# Varying a nanobody against bacterial Cas2

The surface this nanobody covered on the CRISPR-associated endoribonuclease Cas2 was largely helical, with a few β-strands alongside, and it mixed nonpolar side chains with polar and charged ones. All structures here were computed, and so were the binding outcomes drawn from them; nothing was measured.

Target sequence: MAIFYEVLVSYDIEDNKNRKKLFEELKDMGLNSIQKSVFWGELKVAEVNILPHLFEKYCKERDKAFFVKANLSKDILKNSFGYDKEDFERKDFLYV

Starting nanobody: EVQLVESGGGLVQPGGSLTLSCAASGFTFSDYSMAWYRQAPGKKRELVAGIFGDKGHLYMDSVKGRFTISRDNAKNSVYLQMNSLRAEDTAVYYCAREDMDPDTKVISYHWGQGTLVTVSS

A model of the two together, with the target as the first chain:
């Protein structure tokens, strides 16, 4: 049985090329862009391991990035503005 | 017992190709991220390519476009296809299973024995 983590990823990257590359990598993993430079979604436990590697690859000395487990799918809509249900759903078309 | 057995290393001329293989046993292979690392003499072991679950792939910049990581879950194997080899690719290549502690977010590793790749005229 696969175990999934809900993760929130946020980054502040100065270089436009690196920022775009990280954005595309996170989209390719099936995470949702919920704000500029903020992603949320569900990843299998093994898939979460890519995140530290992506940060090491695309972040330079002054950049900042983090991820945390964040169970947003339950009550976030009640505590937010400008979001709907689909912002917090997994995108199926990104899987190979 | 977790075992990772690499094969396919050897001596090759610049511009040549090699395929590395890693046979895994002792765990549910499809549940884990797998990676190839390499270590040249006097240098730190570095990530070459990783395959994270079923869909995540990552390559170091110097090998992107030349190397391809893949896995075959039915054969419990991970592969590294290496094309257009260069002298700077000379290293011992290690297969690794990556385990992440979800509380500390620290990655730990189970390593294979390594397979030597030498790129020389």
């Amino acid at each position: 049985m696969a175990i999934f983590y809900e993760v929130l990823v946020s980054y502040d990257i100065e270089d436009n090329k690196n920022r775009k590359k990280l954005f595309e990598e996170l989209k390719d993993m099936g995470l949702n862009s919920i704000q500029k430079s903020v992603f949320w979604g569900e990843l299998k436990v093994a898939e979460v391991n890519i995140l530290p590697h992506l940060f090491e690859k695309y972040c330079k000395e002054r950049d900042k990035a983090f991820f945390v487990k964040a169970n947003l799918s339950k009550d976030i809509l009640k505590n937010s503005f400008g979001y709907d249900k689909e912002d917090f759903e997994r995108k199926d078309f990104l899987y190979v | 017992e977790v075992q990772l057995v690499e094969s396919g290393g050897g001596l090759v001329q610049p511009g040549g190709s090699l395929t590395l293989s890693c046979a895994a046993s002792g765990f549910t292979f499809s549940d884990y991220s797998m990676a190839w690392y390499r270590q040249a003499p006097g240098k730190k072991r570095e990530l070459v390519a990783g395959i994270f679950g079923d869909k995540g792939h990552l390559y170091m910049d110097s090998v992107k476009g030349r190397f391809t990581i893949s896995r075959d879950n039915a054969k419990n194997s991970v592969y590294l296809q290496m094309n257009s080899l260069r002298a700077e690719d000379t290293a011992v290549y290690y297969c690794a299973r990556e385990d992440m502690d979800p509380d500390t977010k620290v990655i730990s590793y189970h390593w294979g024995q390594g397979t030597l790749v030498t790129v020389s005229s």

Residues are numbered sequentially along each chain, without an antibody numbering scheme. Target residues are always identified as such, and all others belong to the nanobody.

In the starting model, F52 and L58 of CDR2 and E98 and I107 of CDR3 gathered around target H53, while M100, P102 and K105 of CDR3 reached the strands. Each step was compared with the working design, meaning the best variant up to that point.

Step 1. Think of G56F/H57L as a predicted upgrade to binding. In CDR2, G56 had only grazed target M29 and I50, whereas phenylalanine lay against target M29, E47 and Y95. Position 57 stayed marginal, and K55 lost its hold on target M29. Covering more surface at 56 may explain the gain, though neither mutation was tried alone. Both entered the working design.

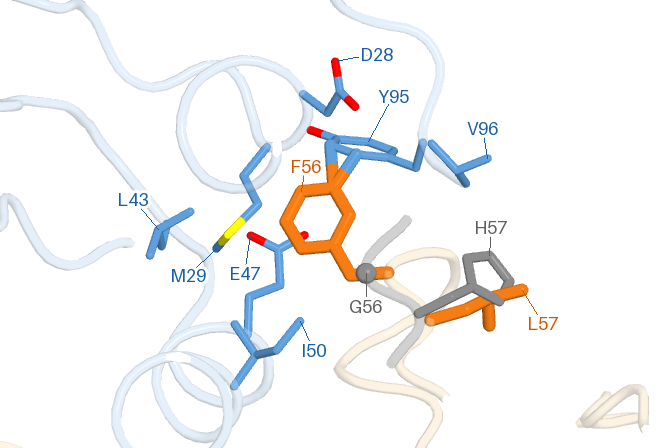
G56F/H57L near target M29, E47, I50 and Y95, with old side chains gray, new ones orange and target residues blue. Dashes in these pictures mark polar contacts in a single prediction; the text counts only contacts that most of the models share.

Step 2. In this binder, S33G/L57S reduced predicted binding. Glycine removed the CDR1 hydroxyl, and the hydrogen bond to the backbone of target A46 disappeared, while S57 gave up a faint contact with target I50. Either loss could have mattered, and the pair was dropped.

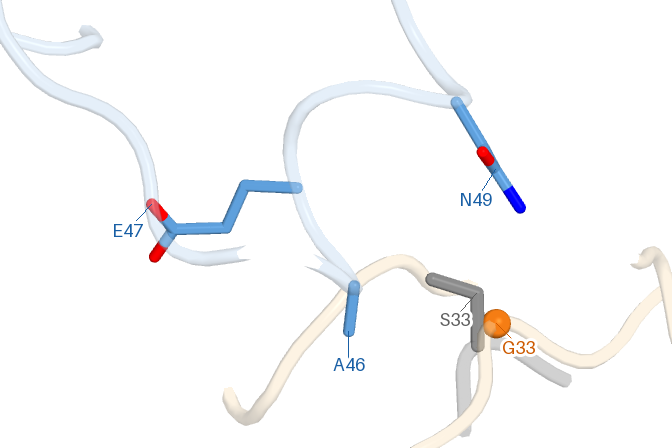
S33G beside target A46, E47 and N49.

Step 3. The G53Y/L57S variant's predicted affinity sank far below that of the working design. G53 in CDR2 had sat just within reach of target A46 and E47, where a tyrosine ring may not fit. The variant could not be placed reliably on Cas2, so crowding remained an inference.

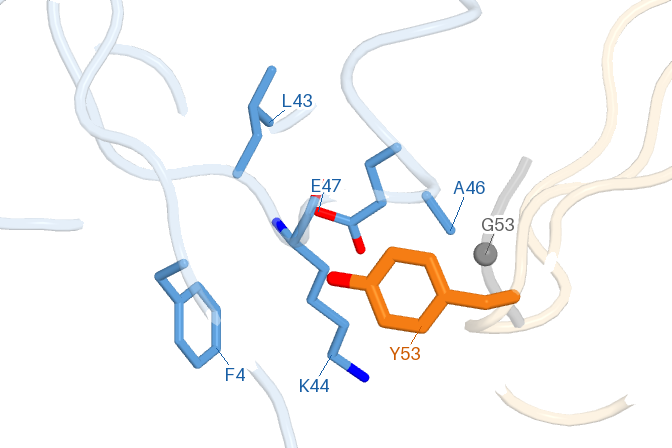
G53Y overlaid on the working design's pose, near target K44, A46 and E47.

Step 4. If F56H/K105F were made, binding would be expected to improve. H56 kept the contacts with target M29 and E47, adding a hydrogen bond to the latter but leaving target Y95. In CDR3, K105 had rested only on target F67, whereas phenylalanine met target V7, V48, F67 and K69, a largely nonpolar patch that plausibly suited a ring. M100 shifted from target F67 to target V45, and the P102 backbone bonded to target K69. Both mutations were carried forward, their separate contributions unknown.

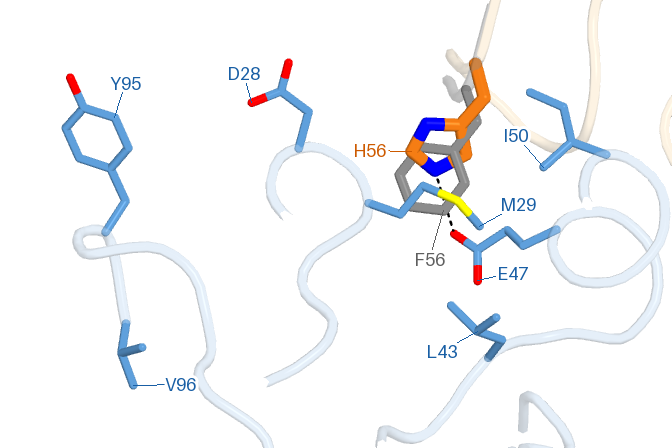
F56H among target M29, E47, I50 and Y95.

Step 5. E98K/F105V amounted to a large downgrade in predicted binding. E98 had hydrogen-bonded to target N49 and H53, and lysine reversed its charge, while valine offered the strand patch much less surface than F105. No dependable complex emerged to show which mattered more.

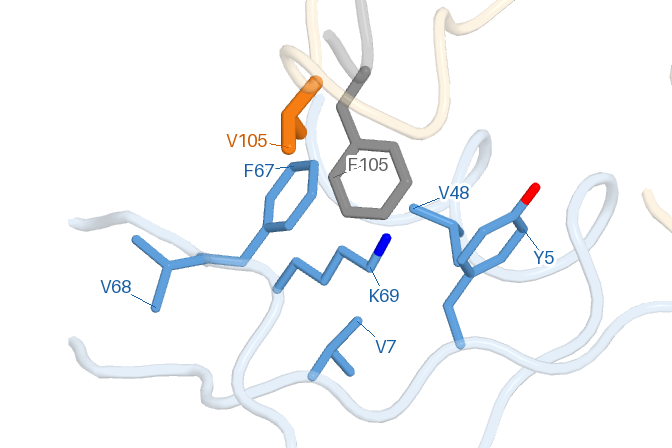
F105V with target V7, V48, F67 and K69.

Step 6. Y109L lowered this binder's computed affinity. The CDR3 tyrosine had merely brushed target H53, and leucine made no lasting contact. Elsewhere, H56 lost its hydrogen bond to target E47, and K64 came near the similarly charged target K57. The tyrosine may have helped position the binder, since its own contact explained little.

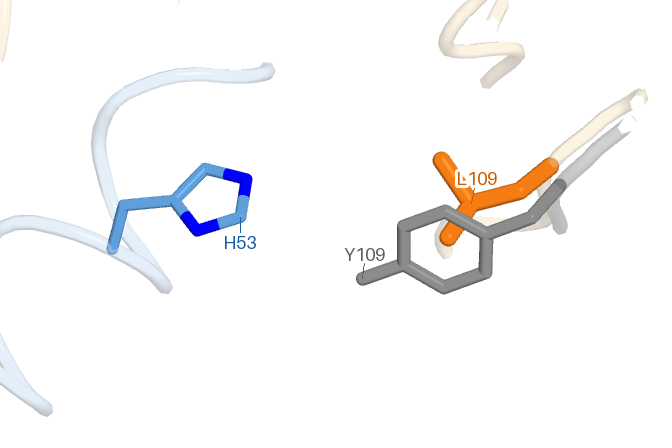
Y109L next to target H53.

Step 7. The F52M/F105D variant's modelled affinity fell well below the working design's. F52 had lain across target N49, I50 and H53, and F105 had covered the strand patch. Trading one ring for a flexible chain and the other for a small charged group probably weakened both sites, but the predicted arrangement was too uncertain to confirm this.

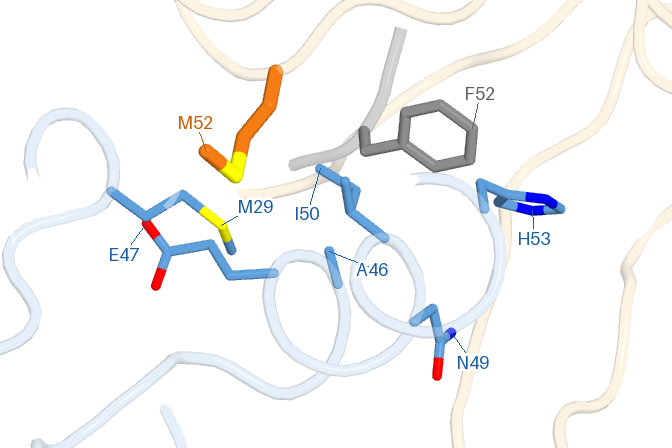
F52M facing target N49, I50 and H53.

Step 8. With E98S/Y109T, binding was predicted to be severely compromised. Serine still bonded to target N49 but no longer reached target H53, and T109 lost its light touch there too. The hydrogen bonds from S33 and H56 also vanished, and a little new packing by H56 and F105 did not compensate. Weaker support around the target histidine was a likely cause.

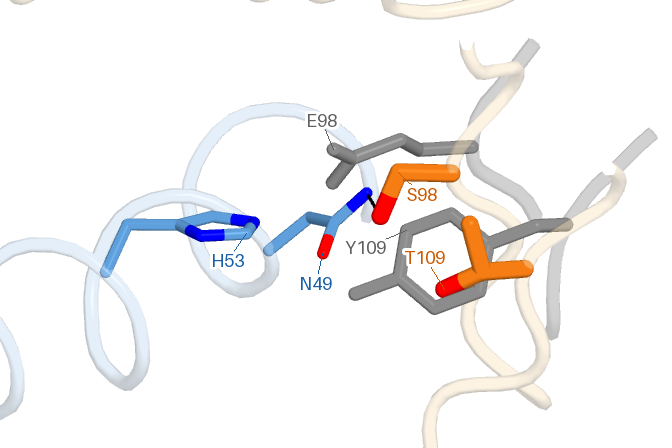
E98S/Y109T with target N49 and H53.

Step 9. Think of S33N/E98D as a downgrade to computed binding. N33 preserved the bond to the backbone of target A46, and D98 still bonded to target N49 and H53, but the shorter acid no longer packed against the histidine. H56 also moved from target M29 and E47 to target I50. Preserving hydrogen bonds at the mutated positions was apparently not enough.

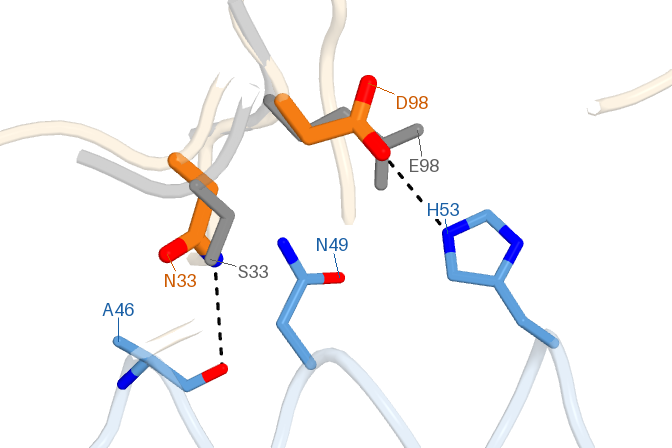
S33N/E98D beside target A46, N49 and H53.

Step 10. In this binder, H56M boosted predicted binding. Methionine kept the packing against target M29 and E47, gave up the hydrogen bond to the glutamate and reached target I50. As a single mutation, it suggested that a flexible nonpolar chain was worth more here than that polar bond. M56 joined the working design.

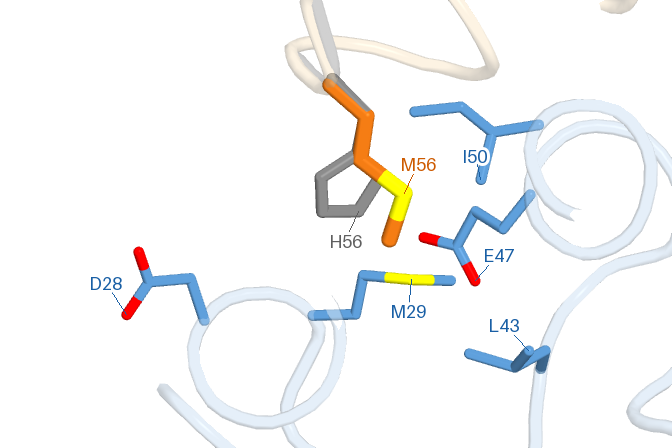
H56M among target M29, E47 and I50.

Step 11. The F52S/E98N variant's expected affinity dropped far beneath the working design's. Both original residues had pressed against target H53, with E98 also hydrogen-bonding to it. Removing the ring and the charge together probably undermined this central site, although no trustworthy structure showed the new contacts.

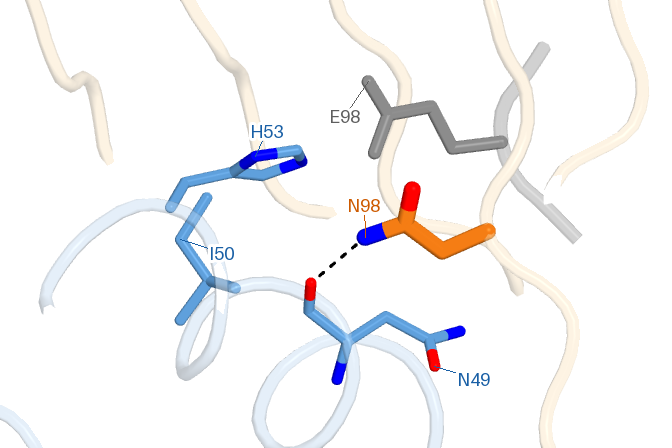
E98N near target N49, I50 and H53.

Step 12. If G53Y/M100W were made, binding would be expected to suffer badly. M100 had fitted among target V45, V48, N49 and P52, and G53 had lain close to target A46 and E47. Either bulky ring could have crowded the helix, but the modelling gave no convincing placement to inspect.

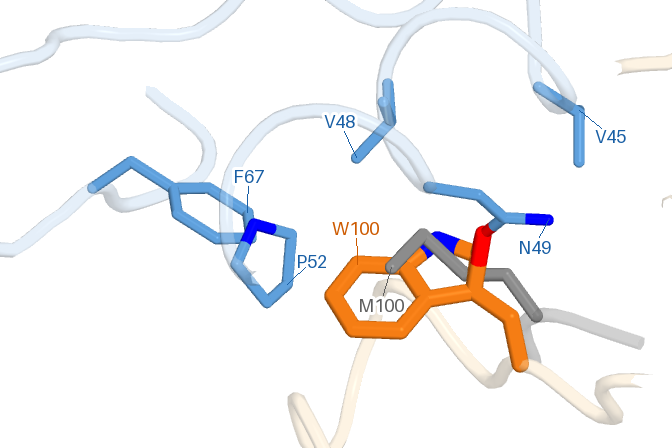
M100W with target V45, V48, N49 and P52.

Step 13. D103Y/F105Q came out as a predicted downgrade. In CDR3, D103 had by now formed a salt bridge and a backbone hydrogen bond with target K69, and tyrosine kept neither. Q105 touched target F67 and bonded to its backbone but left the rest of the patch, while P102 lost its bond to target K69. Both charge pairing and nonpolar coverage may have counted.

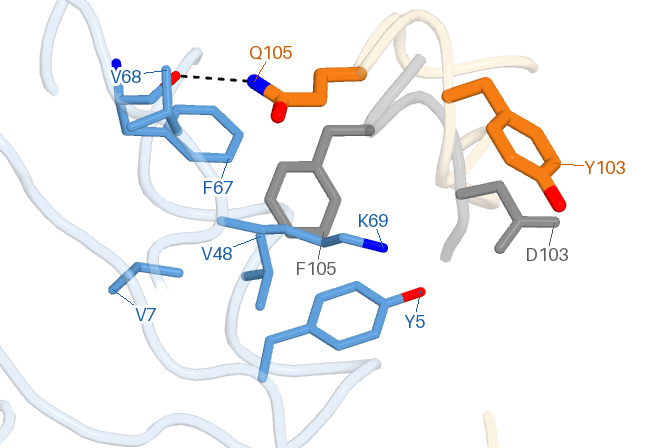
D103Y/F105Q beside target V7, V48, F67 and K69.

Step 14. In this nanobody, K55R/M56H weakened modelled binding. Neither lysine nor arginine at CDR2 position 55 held a steady contact. Histidine lost methionine's reach to target I50 without recovering its earlier hydrogen bond, and L58 also slipped off that isoleucine. Together with step 10, this pointed to position 56 as the likelier cause.

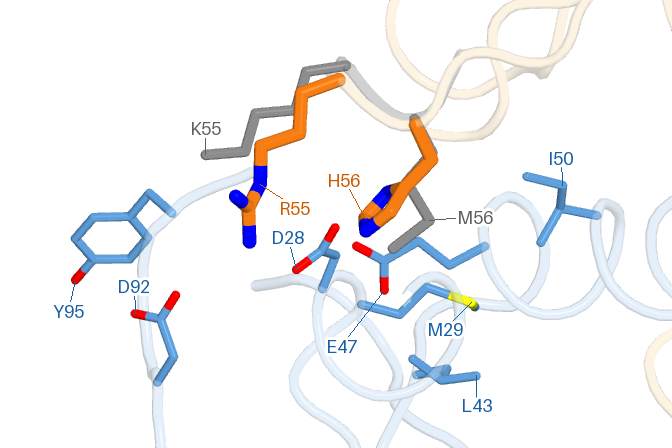
K55R/M56H near target M29, E47 and I50.

Step 15. The G53L variant's computed affinity sank below the working design's. Leucine packed against target A46, which glycine had only skimmed, but S33 lost its bond to that residue, and L58 left target I50 and L54. Added bulk seemed to displace neighbouring contacts, consistent with both G53Y variants.

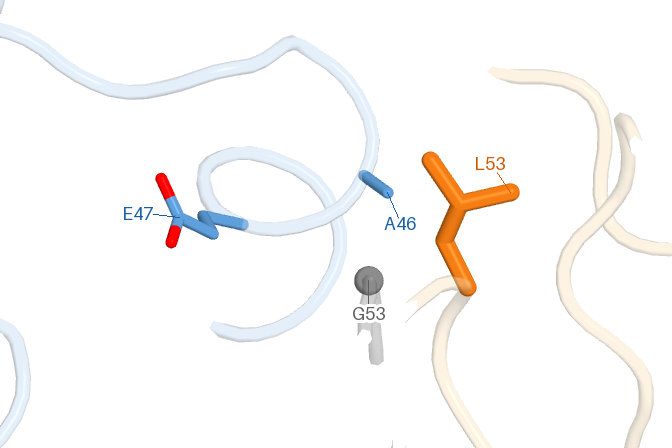
G53L beside target A46 and E47.

Step 16. With F52Y, predicted binding was essentially untouched. Tyrosine kept the ring's contacts with target N49, I50 and H53 and added a hydrogen bond to the histidine, while L58 lost contact with target L54. These changes may have cancelled out, and the working design kept F52.

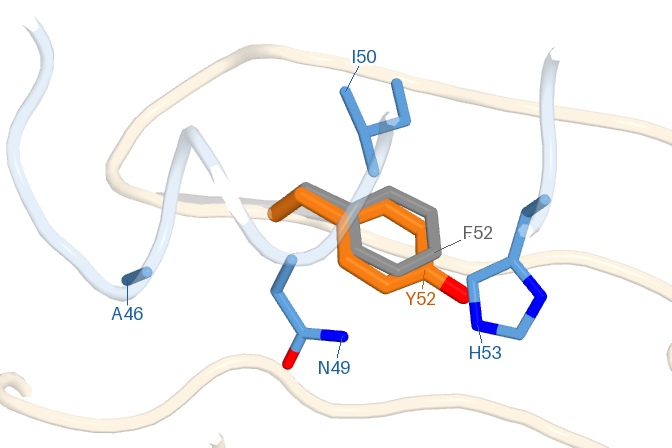
F52Y facing target N49, I50 and H53.

The best design overall came from step 10 and carried G56M/H57L/K105F relative to the start. Its predicted binding was far better than the starting nanobody's, with moderate confidence in the modelled interface.

Final nanobody: EVQLVESGGGLVQPGGSLTLSCAASGFTFSDYSMAWYRQAPGKKRELVAGIFGDKMLLYMDSVKGRFTISRDNAKNSVYLQMNSLRAEDTAVYYCAREDMDPDTFVISYHWGQGTLVTVSS

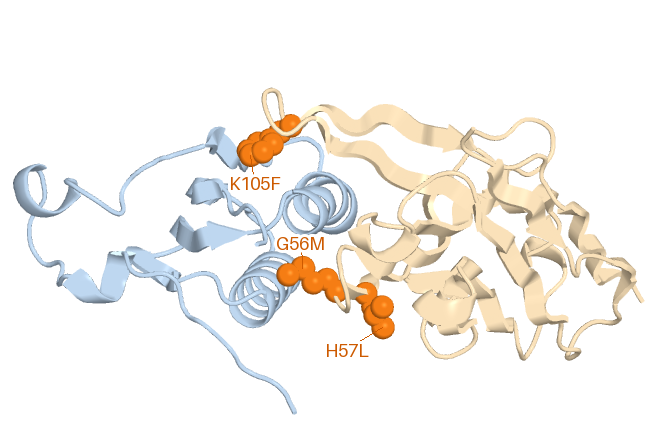
The final complex, with Cas2 pale blue, the nanobody pale orange and side chains that differ from the start as orange spheres.

On this target, the predictions favored a centre built around target H53, with phenylalanine or tyrosine at 52, glutamate at 98 and tyrosine at 109, supported by L47, L58 and I107. On one flank they favored methionine at 56, against target M29, E47 and I50. On the other, they favored M100 along the helix, phenylalanine at 105 on the nonpolar strand patch and aspartate at 103 beside target K69. The preferences at 98, 100, 103 and 105 rested on paired mutations and were therefore less certain. Polar anchors completed the interface, with S33 bonding to target A46, and Y59 and D61 to target K57.

The predictions disfavored bulk in place of G53, shortening or reversing the charge of E98, and small or polar nonaromatic replacements at 52 and 105. They generally rewarded well-fitted packing more than an extra hydrogen bond.